Single-residue changes in a minibinder designed against THEM4

The target is a bacterial acyl-coenzyme A thioesterase, THEM4, possibly represented here by a single domain. The site is a stretch of β-strands and the loops beside them, and it mixes hydrophobic, polar and charged side chains.

Target sequence: MDAPEEIVNDQPNNTCFGCSPHNASGLKMSFFELAPGQVESHCTIAPEHCGAPGVAHGGIQAVLLDEAMGMAITAGSEEEAYVVTVEFKLRYRRPVPVGVPLVVRGDLRRREGRDAWVEGAIVDTRGVRLTVAEARWRQIDPPEEAA

Starting binder, 84 residues: LKNMKAVLAKNKGKYLLYIKAPFSEEDLEEMYRIVEEVGKKLGEEIPPPVVMEEDGDLSFSVLVKSEEAFAEIAERILEALERR

Predicted structure:
């Protein structure tokens, strides 16, 4: 049995709405690396984050996908990189229910210079990709005062 | 099983078993049974495993909260797959 692989995201100065354990109002996503550039998070969306009754707000779905895709870019790399979303496209194919287990995937497709192209999906327990996303991200210089 | 990829991982007190392989229906039924049996034995509600198509194979992914349940599930599933 191989040793567990971890993605560590509990730094004290991390206040991200999507992944930080320190953001009391946040989604607190936990990510697992499946391979270089491939991650997943097992999530249950709180009923309070609905748009239509029982259905996750489209904006909440966007946050889940954005976080997963960004995590896919940095997963498996020892070098720290500061990356930001440049373009982000979602297709809301089927309703994403609140209150049930879901998987959110991020999959890096290619890098070119400072840019990375990634894909994301929210998947139900039947394996149906309910919402899918494509994004282009860009590596930039880290904020100087954040250290 | 040939071409099997397995990931056993831990993050924030949760454990992931992810296996990608050309699973048969019999393989999947046995893996679901193992997860259910261990959850019942140890009193843990384990979310339904997620099975999806990936690159012509199937992946089986389950999130477990206790280390004891995770260890037993992983051991029994990997052993069952080796017999195939």
């Amino acid at each position: 049995m191989d040793a567990p692989e971890e993605i560590v995201n509990d730094q004290p100065n991390n206040t991200c709405f999507g992944c930080s354990p320190h953001n009391a109002s946040g989604l607190k996503m936990s990510f697992f690396e499946l391979a270089p550039g491939q991650v997943e998070s097992h999530c249950t969306i709180a009923p309070e984050h609905c748009g239509a009754p029982g259905v996750a707000h489209g904006g909440i779905q966007a946050v889940l996908l954005d976080e997963a895709m960004g995590m896919a870019i940095t997963a498996g790399s020892e070098e720290e990189a500061y990356v930001v979303t440049v373009e982000f496209k979602l297709r809301y194919r089927r309703p994403v229910p609140v209150g049930v287990p879901l998987v959110v995937r991020g999959d890096l497709r290619r890098r070119e210079g400072r840019d990375a192209w990634v894909e994301g999906a929210i998947v139900d327990t039947r394996g149906v990709r309910l919402t899918v996303a494509e994004a282009r991200w860009r590596q930039i210089d880290p904020p100087e005062e954040a250290a | 099983l040939k071409n099997m990829k397995a990931v056993l991982a831990k993050n924030k007190g949760k454990y992931l078993l992810y296996i990608k392989a050309p699973f048969s229906e019999e393989d999947l039924e046995e893996m679901y049974r193992i997860v259910e049996e261990v959850g019942k034995k140890l009193g843990e509600e384990i979310p339904p495993p997620v099975v999806m198509e990936e690159d012509g194979d199937l992946s089986f992914s389950v999130l477990v909260k206790s280390e004891e349940a995770f260890a037993e599930i992983a051991e029994r599933i990997l052993e069952a797959l080796e017999r195939r």

The starting binder meets the site mainly with its own strands. The first two lie against the target's Phe32 and Leu34, the third reaches Val103, Arg105, Val123 and Thr125, and the fourth faces Phe32, Glu40 and His42. Nothing is measured in a laboratory: the structures and the effect of each change are computed predictions. Each candidate is compared with the working design, meaning the best one so far, and every change is made in the binder.

Candidate 1. N11Y changes a first-strand asparagine that hydrogen-bonds to the backbone of target Phe31 and rests against Phe32. The modelled interaction gets weaker, and the change is dropped. Tyrosine touches the target's Glu6, Ser30 and Phe32 but does not keep the hydrogen bond, while the backbone of binder Glu53 gains one to target Arg129. The ring is probably too bulky for this spot.

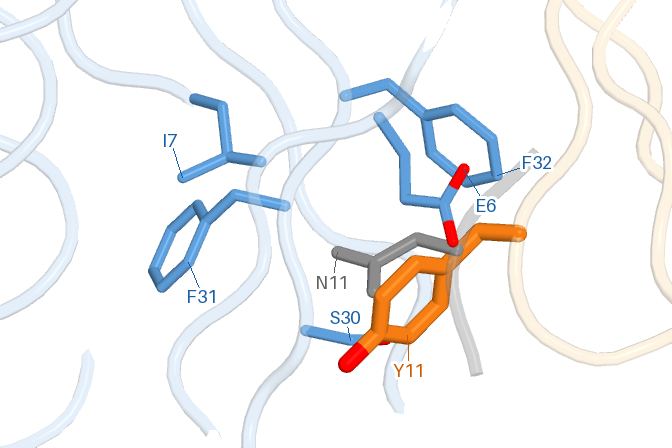
N11Y near target Glu6, Ser30, Phe31 and Phe32, with the old side chain in gray, the new one in orange and target residues in blue. The close-ups each come from a single predicted structure, whose polar contacts are dashed; the text follows the consensus of the predictions, so the two can differ.

Candidate 2. V50A shortens a third-strand valine that contacts target Val103 and Thr125. The result is a stronger modelled interaction, and this becomes the working design. Alanine keeps only the Thr125 contact, and binder Pro48 loses its own contact with that residue. However, binder Val51 gains a backbone-to-backbone hydrogen bond with Thr125, and binder Met52 now reaches Val103. The smaller side chain seems to let the strand settle closer to the target.

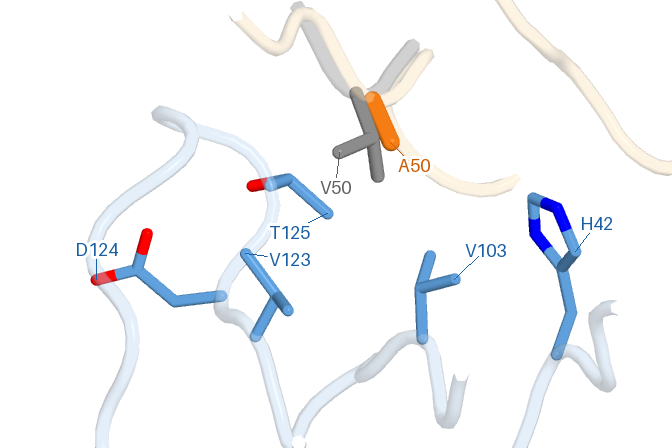
V50A with target His42, Val103, Val123, Asp124 and Thr125.

Candidate 3. A50D puts an acid in place of the alanine lying against target Thr125. The modelled interaction becomes far weaker, so alanine stays. No reliable binding arrangement is predicted, which leaves no new contacts to examine. A carboxylate here would probably be shielded from water near the target's Val103 and Asp124, at a position that accommodates the nonpolar valine and alanine.

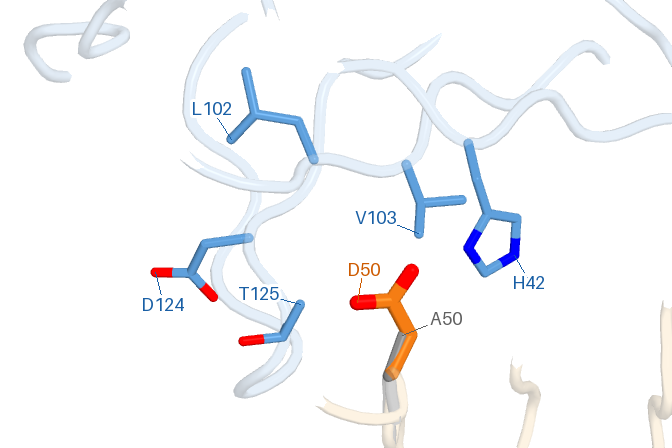
A50D, laid onto the earlier design's pose, with target His42, Leu102, Val103, Asp124 and Thr125.

Candidate 4. A71M lengthens a residue in the binder's second helix that only grazes target Met1. The modelled interaction strengthens, and the working design now carries V50A + A71M. Methionine lies along the target's Met1, Asp2 and Ala3. Binder Lys10 also gains contacts with target Glu5 and Glu6, and the backbone of binder Lys12 bonds to Glu6, although binder Leu16 loses touch with target Glu40. The long, flexible side chain plausibly gives the target's N-terminal segment a surface to rest on.

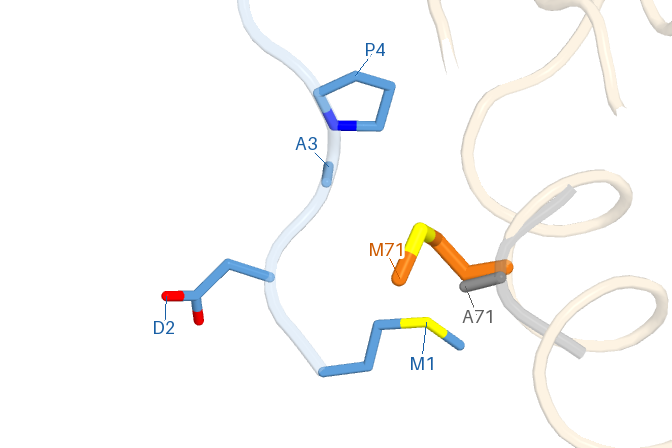
A71M with target Met1, Asp2, Ala3 and Pro4.

Candidate 5. P49R replaces a loop proline just before the third strand, in marginal contact with target Thr125. A much weaker modelled interaction follows, and the proline is retained. The complex has no dependable predicted pose, so contacts cannot explain the loss. Proline may hold the backbone in the shape the strand needs, or arginine may be too large and charged for the space.

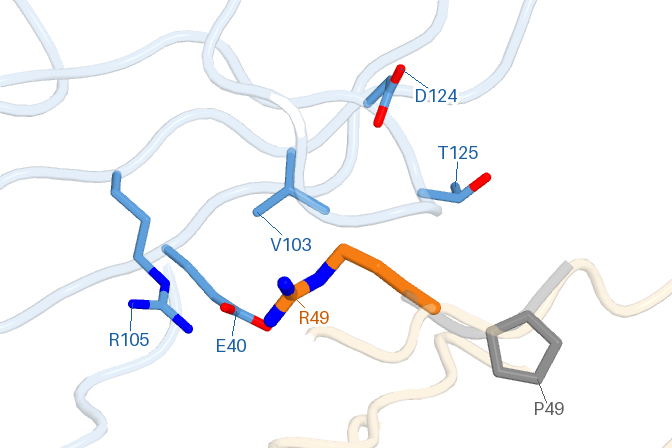
P49R, laid onto the earlier design's pose, with target Glu40, Val103, Arg105, Asp124 and Thr125.

Candidate 6. K10L alters a first-strand lysine that lies across target Pro4, Glu5 and Glu6 and shares a backbone hydrogen bond with Ile7. The modelled interaction weakens sharply, and the change is set aside. Leucine makes no lasting contact with the target. Binder Asn11 and Lys12 also lose hydrogen bonds to target Phe31, Glu6 and Cys19, despite a few new contacts elsewhere. This acidic segment appears to suit a long, positive side chain better than a branched, nonpolar one.

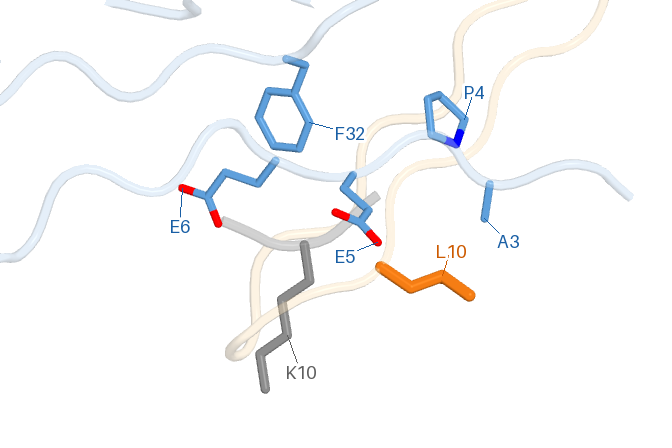
K10L with target Ala3, Pro4, Glu5, Glu6 and Phe32.

Candidate 7. V7Y enlarges a first-strand valine that sits against target Leu34. Here the modelled interaction is far weaker, and valine is kept. Tyrosine touches the target's Pro4 and Leu34 and hydrogen-bonds to the Leu34 backbone. Meanwhile, binder Lys5 loses its bond to that backbone, and binder Lys10 loses contact with Pro4 and Glu5. The ring seems to win its contacts by displacing those of its neighbours.

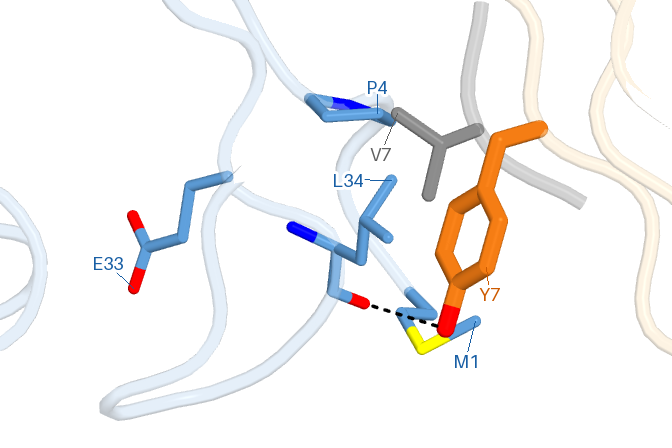
V7Y with target Met1, Pro4, Glu33 and Leu34.

Candidate 8. N11Y is tested again, now on V50A + A71M, where the asparagine touches target Ile7 and Phe32 and bonds to the Phe31 backbone. Once more the modelled interaction gets weaker, and the change is not adopted. Tyrosine contacts the target's Ile7, Ser30 and Phe32 without the hydrogen bond. Binder Lys12 loses contact with Ser30, and binder Met52 with target Arg105. The same result in both backgrounds suggests that the ring itself fits poorly.

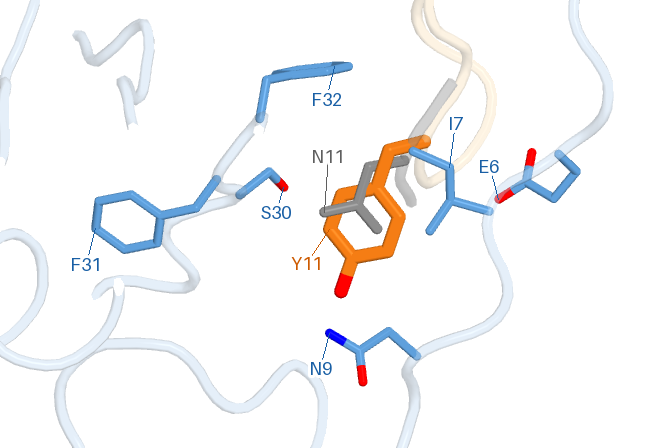
N11Y with target Glu6, Ile7, Asn9, Ser30, Phe31 and Phe32.

Candidate 9. K12E reverses the charge of a loop lysine that hydrogen-bonds to the backbones of target Cys19 and Met29, touches Ser30, and bonds to Glu6 through its own backbone. The modelled interaction is essentially unchanged, so the working design keeps lysine. Glutamate preserves the backbone bond to Glu6 and trades the other contacts for a hydrogen bond to Ser30, while binder Lys10 gains a salt bridge with Glu6. The new interactions may offset those lost.

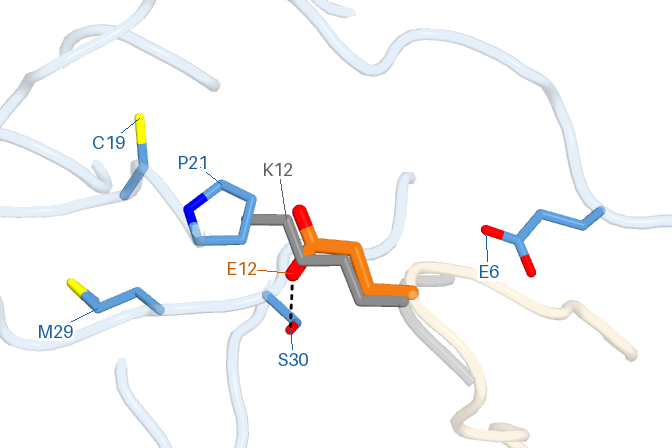
K12E with target Glu6, Cys19, Pro21, Met29 and Ser30.

Candidate 10. E54D shortens the third-strand acid that forms a salt bridge with target Arg105. This makes little difference to the modelled interaction, and glutamate remains. Aspartate forms the same salt bridge, although binder Met52 no longer touches Arg105. The negative charge appears to matter more than the length of the side chain carrying it.

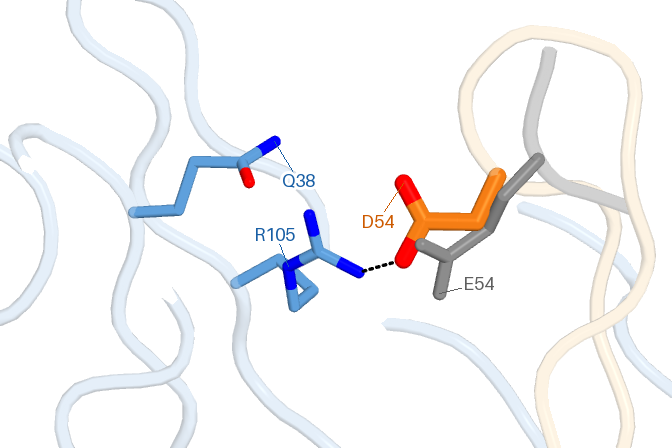
E54D with target Gln38 and Arg105.

Candidate 11. V51G removes the side chain of a third-strand valine whose backbone hydrogen-bonds to the backbones of target Thr125 and Gly127. The modelled interaction becomes much weaker, and the change is discarded. Glycine keeps those bonds, so local contacts do not explain the result. Farther away, binder Lys10 exchanges its packing against target Glu5 and Glu6 for a backbone bond to Glu5, and binder Lys12 loses target Ser30. Valine favors β-strands, and flexible glycine may loosen the binder's sheet.

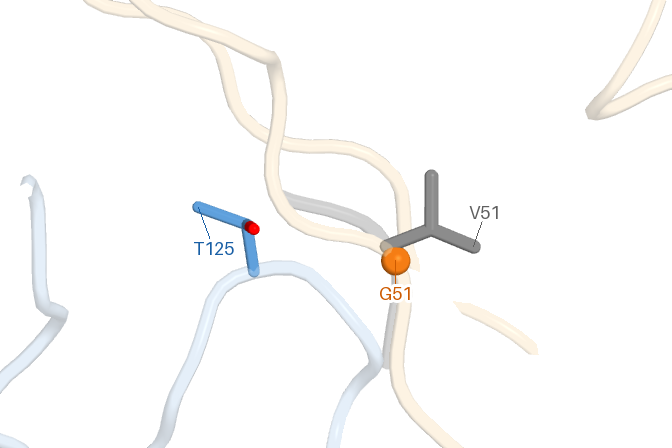
V51G with target Thr125.

Candidate 12. K10R substitutes another basic residue for the lysine that spans target Pro4, Glu5 and Glu6 and pairs with the Ile7 backbone. The modelled interaction holds about level, and lysine stays. Arginine keeps all these contacts and adds a salt bridge with Glu6, which brings no clear benefit. Taken with K10L, this suggests that the position needs a long basic side chain and accepts either one.

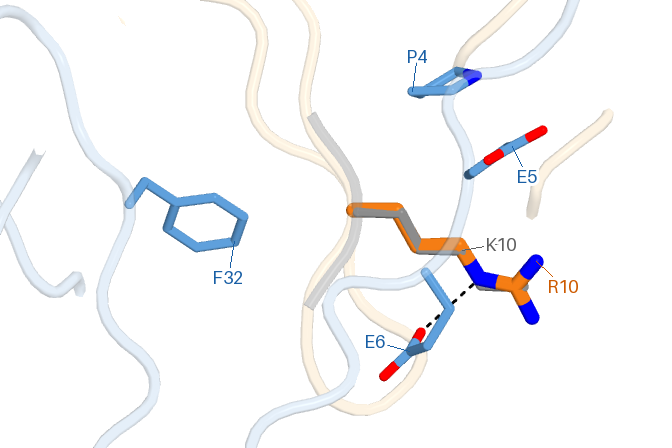
K10R with target Pro4, Glu5, Glu6 and Phe32.

Candidate 13. L63K introduces a charge at a fourth-strand leucine nestled against target Phe32 and His42. The outcome is a far weaker modelled interaction, so leucine is retained. The prediction gives no trustworthy placement of the binder. Lysine probably gives up the close nonpolar fit against the rings while burying a charge in the middle of the interface.

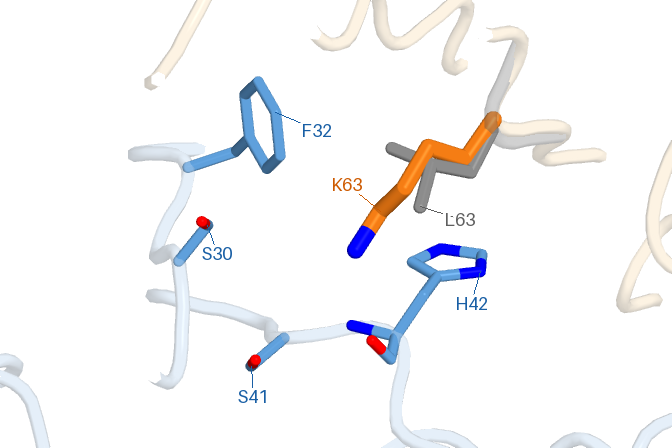
L63K, laid onto the earlier design's pose, with target Ser30, Phe32, Ser41 and His42.

Candidate 14. N11S places a smaller polar residue where asparagine touches target Ile7 and Phe32 and bonds to the Phe31 backbone. The modelled interaction stays about the same, and the working design is left as it is. Serine keeps only the Phe32 contact, and binder Met52 loses contact with target Arg105. The Phe31 hydrogen bond therefore looks dispensable, which points to bulk as tyrosine's likelier problem.

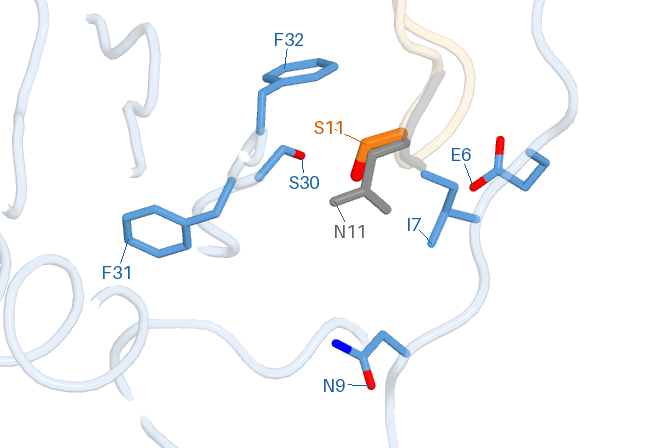
N11S with target Glu6, Ile7, Asn9, Ser30, Phe31 and Phe32.

Candidate 15. N11K puts a long, positive side chain in place of the same asparagine, with its contacts to target Ile7, Phe31 and Phe32. The modelled interaction gets far weaker, and asparagine stays. The new lysine touches only target Glu6, while binder Lys10 loses its packing against Pro4, Glu5 and Glu6. Binder Lys11 may disturb its neighbour's hold on this segment. Together, the variants suggest that position 11 suits a small, uncharged residue.

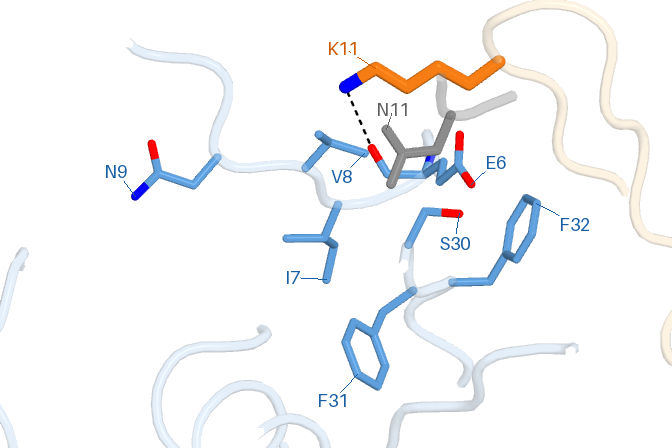
N11K with target Glu6, Ile7, Val8, Asn9, Ser30, Phe31 and Phe32.

Candidate 16. F70L replaces a second-helix phenylalanine that rests on target Pro4. The modelled interaction weakens, and the change is not carried forward. Leucine has no consistent target contact. Binder Lys10 and Lys12 lose contacts with target Glu5, Glu6 and Ser30, though binder Leu16 and Ala74 gain others. Aromatic rings stack well against proline, and this one may help position the target's N-terminal segment.

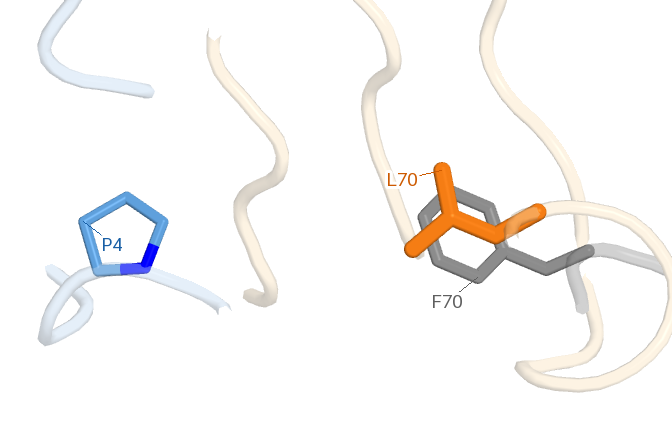
F70L with target Pro4.

Candidate 17. E54K reverses the charge of the glutamate paired with target Arg105. The modelled interaction is much weaker, so glutamate is kept. Lysine forms a salt bridge with target Asp107 instead, and binder Ser59 bonds to Arg105. However, binder Ser61 loses its hydrogen bond to target His42, and binder Lys10 and Gly13 lose contacts with target Glu5 and Glu6. Since aspartate is tolerated, the likely cause is a positive charge replacing Arg105's acidic partner.

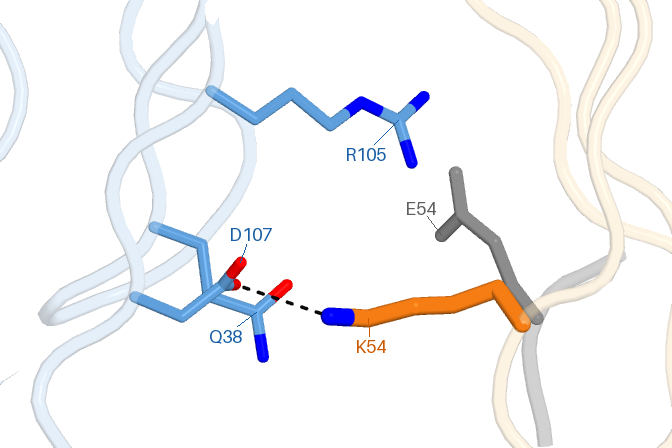
E54K with target Gln38, Arg105 and Asp107.

The best design overall is candidate 4, V50A + A71M. Its modelled interaction is far stronger than that of the starting binder, and its interface is predicted with confidence.

Final binder: LKNMKAVLAKNKGKYLLYIKAPFSEEDLEEMYRIVEEVGKKLGEEIPPPAVMEEDGDLSFSVLVKSEEAFMEIAERILEALERR

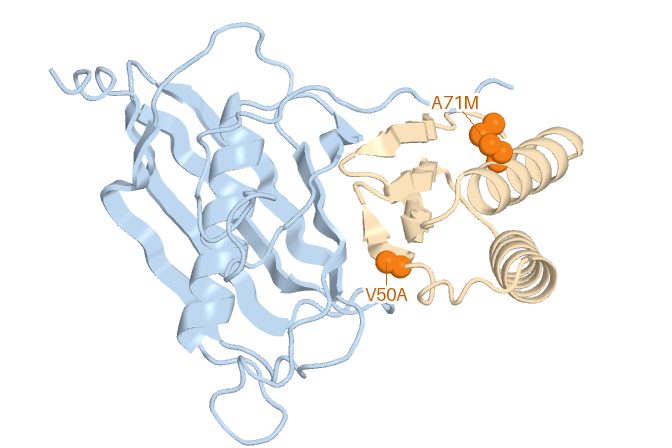
The final complex, with the target in pale blue, the binder in pale orange and the side chains that differ from the start as orange spheres.

On the target's strands, the predictions favor a close nonpolar fit, with binder Leu63 against Phe32 and His42 and a compact residue such as Val7 against Leu34. Along the binder's third strand they favor a small nonpolar residue at 50 facing target Thr125, with Pro49 and Val51 preserved on either side. Position 54 should offer target Arg105 an acid, either glutamate or aspartate.

For the target's N-terminal segment, the predictions favor methionine at binder position 71 against Met1 to Ala3, phenylalanine at 70 against Pro4, and lysine or arginine at 10 beside Glu5 and Glu6. Position 11, next to target Phe32, does best with asparagine or serine, while 12 tolerates either charge. The changes predicted to weaken binding, and so best avoided, are aspartate at 50, lysine at 54 or 63, large side chains at 7 or 11, leucine at 10 or 70, arginine at 49 and glycine at 51.